Substitutions in a nanobody designed against methyltransferase-like protein 27

The starting design is a 120-residue nanobody (VHH) that cannot be placed with confidence on its target, methyltransferase-like protein 27 from Antennarius striatus. All structures here, and every gain or loss in binding, are computed predictions that no measurement has confirmed.

Target sequence: MSSVSKIVESAAVYVASLSTSSTPREKTNYYSSSAEIYETVSNVLDYRGPSLAASIISAHFSGDREAAVVLDVACGTGLVAKQLVTQGFKQIVGVDGSNAMLELSRKTGLYKDLKQCLLGEEPLSVHWGLFDVVVIVGGLTIGHVPVNVVRELFDFAKPGGYICMTTRDSCDNAEFKHALENELKQMEEECLWTCVEVTKEREWIKIKPERGYNYMTGIVYLYKKI

Starting design: QVQLQESGGGLVQPGGSLRLSCAASGSIVEDYIVGWYRQDPGKGRELVALIIFEDTSAYAGSVKGRFTISRDNAKNTVYLEMSSLKPEDTAVYYCNAASLSEDIPGKSFWGQGTQVTVSS

Residues are numbered sequentially along each chain, not by an antibody scheme.

The first trial makes D31→Q in CDR1 and F53→L in CDR2, and the pair is predicted to improve binding greatly. A defined pose emerges, with Q31 against target K208 and L53 among target V44, L45, K206 and K208. Leucine plausibly suits this patch of aliphatic side chains and lysine stems, though neither substitution can be credited alone. This design becomes the current lead.

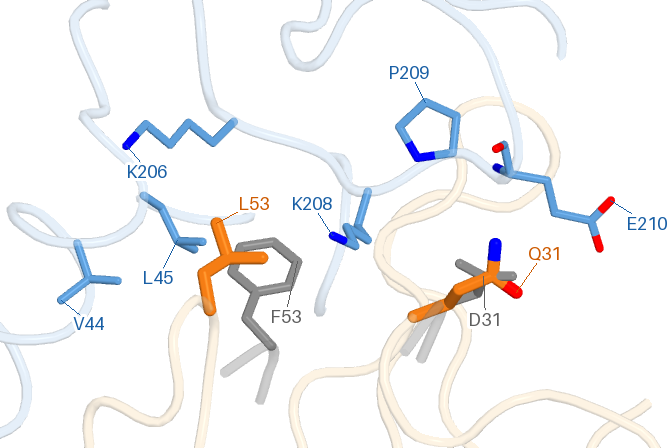
D31→Q and F53→L near target V44, L45, K206 and K208, with old side chains gray, new ones orange and target residues blue. These views use one predicted model apiece and draw its polar contacts as dashes; only those that persist from model to model count as bonds in the text.

L100→F, in CDR3, is strongly disfavored by the calculation. L100 rests against target K208, and their backbones share a hydrogen bond; with phenylalanine, no reliable pose remains. The ring may be too bulky to let the backbones meet.

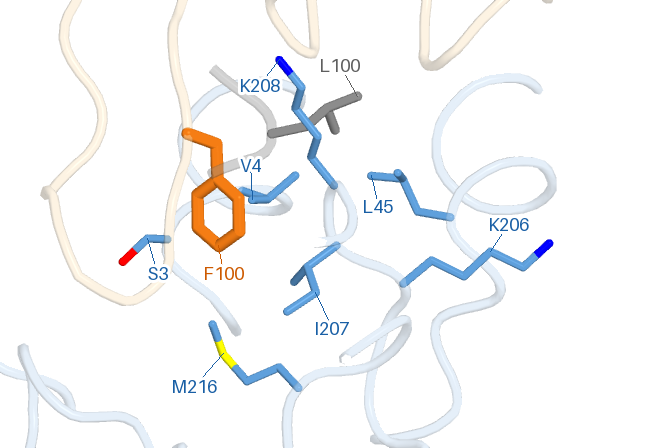
L100→F with target L45, K206, I207 and K208.

G106→D, also in CDR3, comes out behind in the prediction. Glycine has no steady contact, while aspartate reaches target K6. However, the pose shifts, and binder Q31, L53 and P105 lose contact with target K208, K206 and D172, respectively. The new contact apparently does not repay those losses.

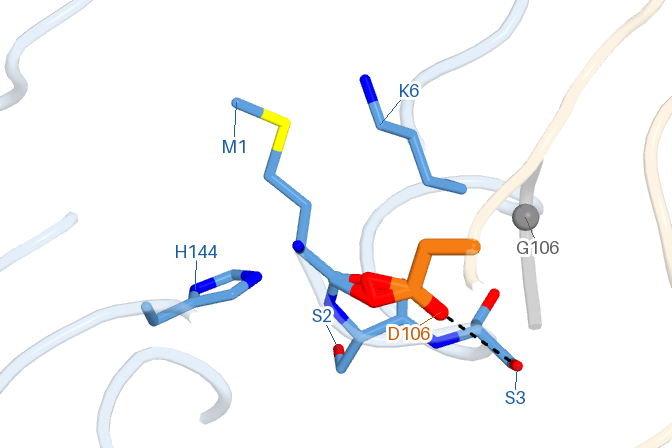
G106→D near target S3 and K6, with the old binder laid onto the new pose.

D103→V, in the same loop, is predicted to be very damaging. D103 only grazes target D172, yet valine leaves the binder without a dependable placement. So faint a contact does not explain the result.

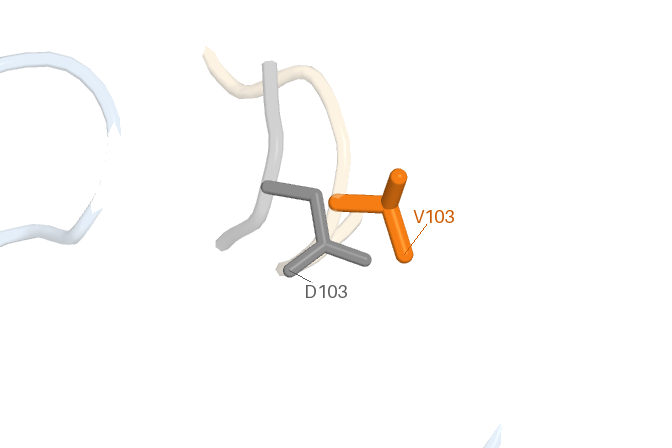
D103→V laid onto the earlier pose, with no target residue close enough to draw.

With L50→W in CDR2, the design is expected to be a much weaker binder. L50 lightly brushes target I37 and V41, and tryptophan makes the pose uncertain. There may be too little room for an indole beside this target helix.

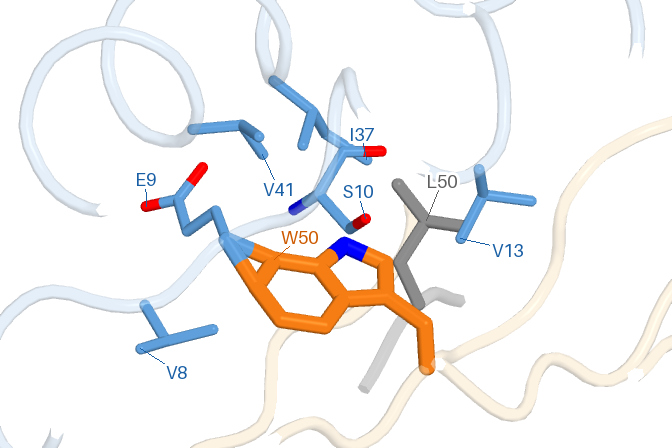
L50→W with target S10, V13, I37 and V41.

The next trial combines E30→D in CDR1 with D103→S and falls far behind in the prediction. E30 lies against target K208 in the current lead, whereas the variant has no settled pose. The shorter aspartate might reach the lysine poorly, but the loss of binder D103 could equally be responsible.

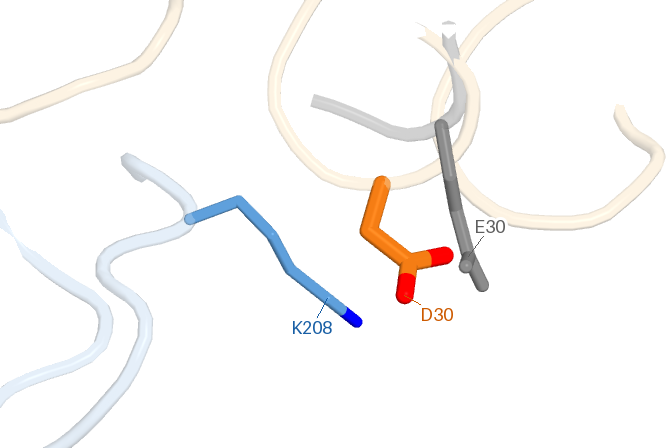
E30→D beside target K208.

D103→L is predicted to impair binding severely, again leaving no trustworthy pose. Every replacement of D103 shares this result, although serine is not tested alone. Since the aspartate scarcely meets the target, it may instead support the shape of CDR3.

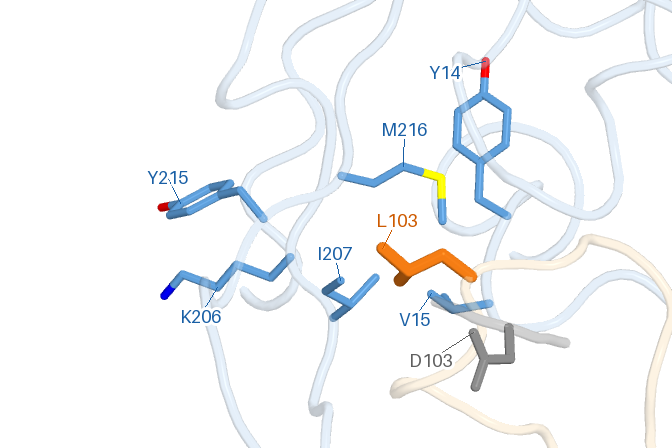
D103→L laid onto the earlier pose, near target Y14, I207 and M216.

The calculation disfavors A58→W in CDR2. Alanine sits against target I37 and T40; tryptophan keeps both neighbors and adds contact and a hydrogen bond with target E36. The pose shifts, however, suggesting that accommodating the large ring costs more than its contacts return.

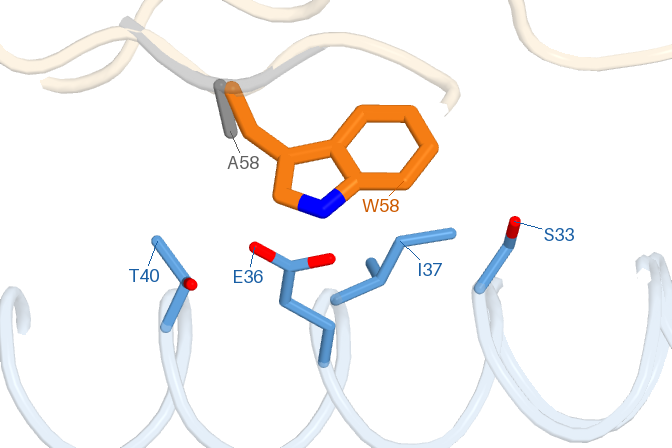
A58→W with target E36, I37 and T40, the old binder laid onto the new pose.

S57→H in CDR2 with S99→G in CDR3 is expected to give a weaker binder. Histidine skims target T40 as serine does, and G99 gains a faint touch on target I7. In the shifted pose, binder L50 settles against target I37, but binder Q31, L53 and P105 part from target K208, K206 and M216, respectively. Glycine may loosen the loop, though the two effects cannot be separated.

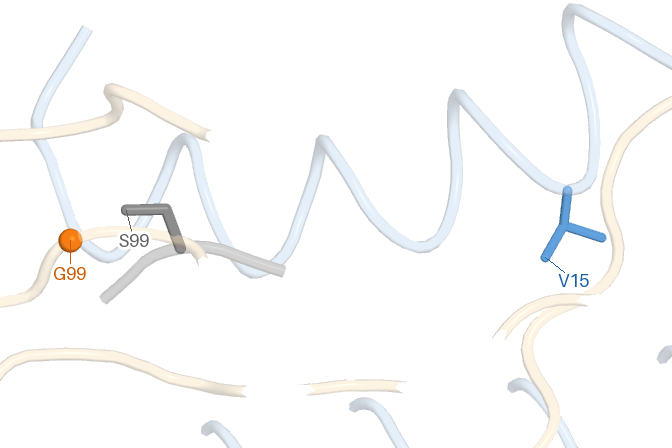
S99→G near target V15.

Q31→R together with L100→V is predicted to be highly damaging. Arginine still lies against target K208, but the pose moves, and V100 only grazes target I207 and K208, without leucine's backbone hydrogen bond. Losing that anchor is a likely cause, though arginine may contribute.

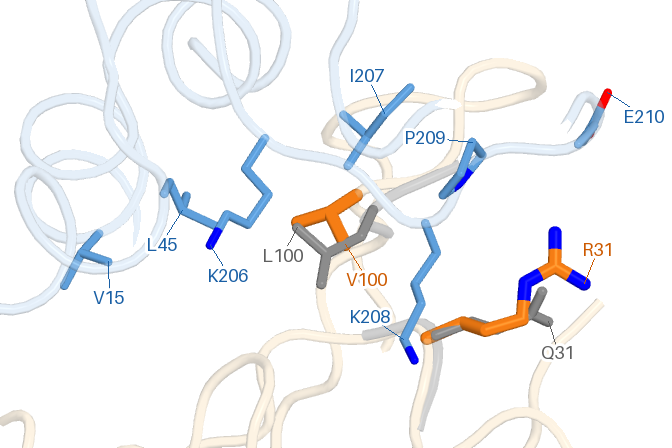
Q31→R and L100→V with target L45, I207, K208 and E210.

I28→K in CDR1 with S57→A comes out ahead in the prediction. Isoleucine has no steady partner, whereas lysine just reaches target E210, whose charge complements its own. A57 gives up serine's slight touch on target T40. Elsewhere, binder L53 and E54 gain contact with target Y213, and E54 hydrogen-bonds to it, so the benefit may be indirect. Both substitutions enter the current lead.

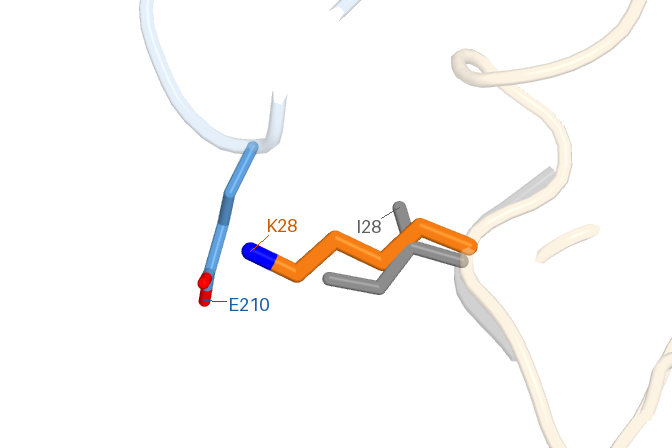
I28→K beside target E210.

T56→H, in CDR2, is predicted to be tolerated, with essentially no change. Either side chain rests on target V44, suggesting some freedom at this position. The current lead keeps threonine.

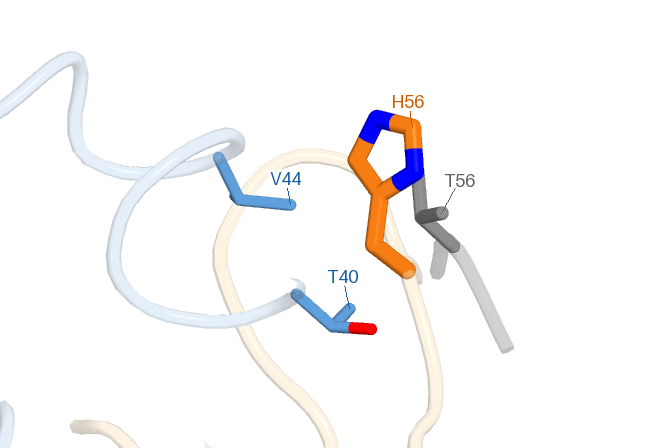
T56→H with target T40 and V44.

Pairing L53→W with G106→I is heavily disfavored by the calculation. Tryptophan trades leucine's contact with target V44 for target I207, and isoleucine reaches target V15 and D172, which glycine does not. As the pose moves, binder A98 meets target V15, but Q31 and L100 both lose their packing against target K208. Added bulk at either site may pull the binder off that lysine.

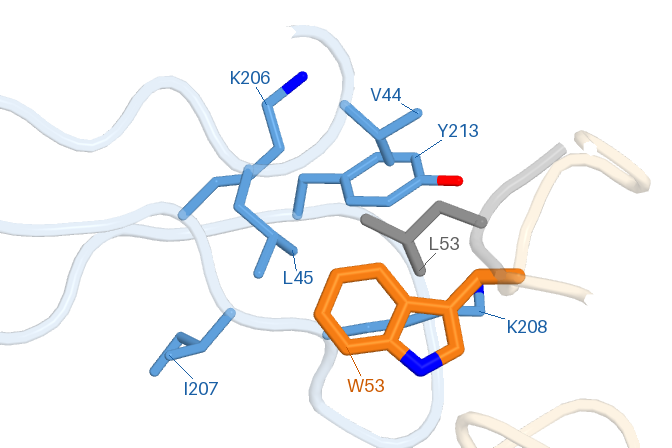
L53→W among target V44, L45, K206, I207, K208 and Y213.

P105→F, in CDR3, is predicted to be advantageous. Proline contacts target D172 and M216; phenylalanine nestles against target S3, I205, I207 and M216, with a backbone hydrogen bond to S3. The pose adjusts and binder E54 loses its hydrogen bond to target Y213, but covering this hydrophobic patch with an aromatic ring appears to outweigh that. F105 joins the current lead.

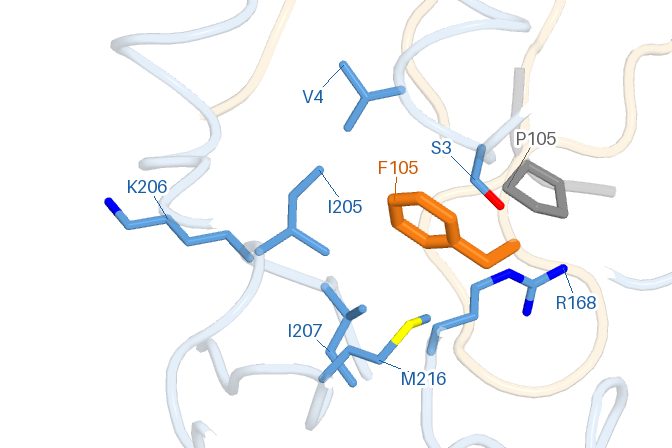
P105→F with target S3, I205, I207 and M216.

Q31→D and F105→P restore two starting residues and are predicted to impair binding sharply. In the current lead, Q31 hydrogen-bonds to the backbone of target K208 and lies along K208, P209 and E210. Aspartate replaces all this with a salt bridge to K208. Proline keeps target M216 but exchanges S3, I205 and I207 for S170 and D172, and the shifted pose brings binder A58 against target T40. The salt bridge seemingly cannot offset the combined losses.

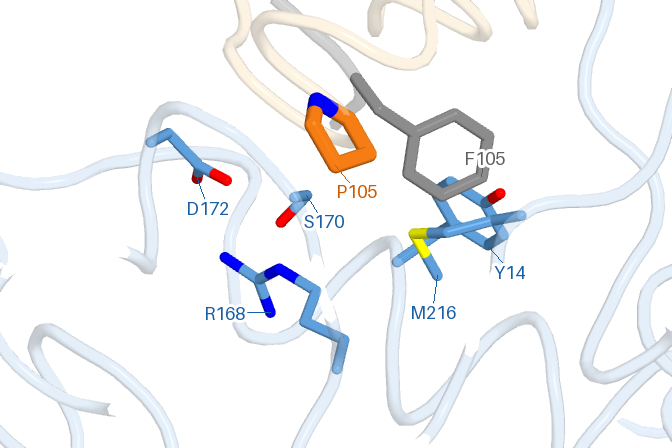
F105→P near target S170, D172 and M216, with the old binder laid onto the new pose.

With L53→F and F105→S, the design is expected to be a far weaker binder. F53 keeps leucine's neighbors, while serine leaves the hydrophobic patch to hydrogen-bond with target D172. The pose shifts, Q31 loses its hold on target K208, and L100 separates from target L45. The contacts point toward position 105, without clearing position 53.

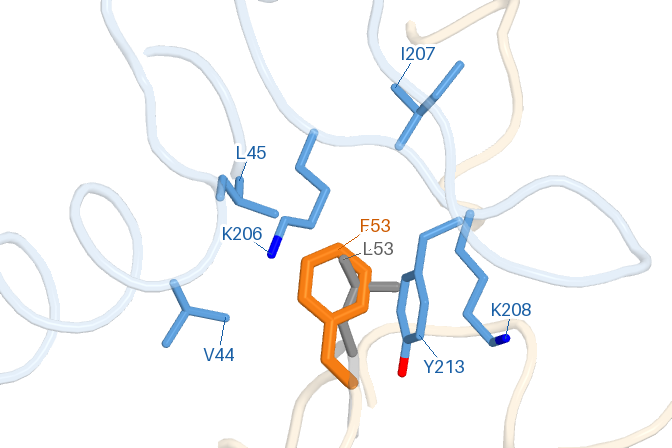
L53→F among target V44, L45, K206, K208 and Y213.

The best design overall carries I28→K, D31→Q, F53→L, S57→A and P105→F. It has a confidently predicted interface and is expected to be a much stronger binder than the start.

Final design: QVQLQESGGGLVQPGGSLRLSCAASGSKVEQYIVGWYRQDPGKGRELVALIILEDTAAYAGSVKGRFTISRDNAKNTVYLEMSSLKPEDTAVYYCNAASLSEDIFGKSFWGQGTQVTVSS

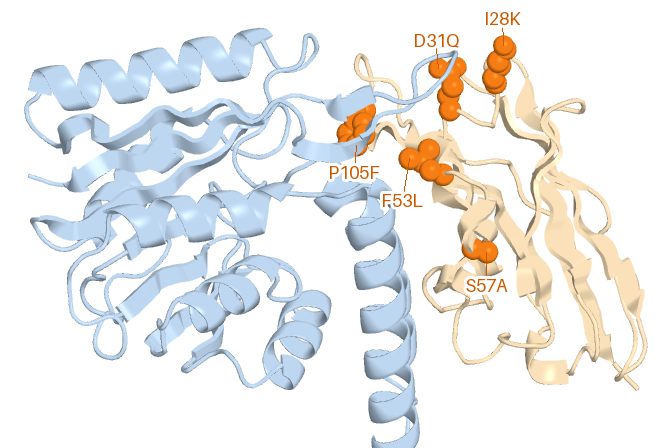
The final complex, with the target pale blue, the binder pale orange and side chains that differ from the start as orange spheres.

The predictions favor a binder that surrounds target K208, with glutamine at 31 and leucine at 100 supplying hydrogen bonds to its backbone, and leucine at 53 spanning from it to target V44, L45 and Y213. They also favor phenylalanine at 105 over target I205, I207 and M216. Of the retained substitutions, only that one is tested alone. Along the target helix, binder L47, I52, T56 and a small A58 cover I37, V41 and V44, while binder K64 forms a salt bridge with target E36.

The predictions disfavor large aromatic rings at binder positions 50, 58 and 100, and favor leaving D103 and G106 in place despite their sparse contacts. Above all, they argue against accepting a new contact that loosens the hold on target K208.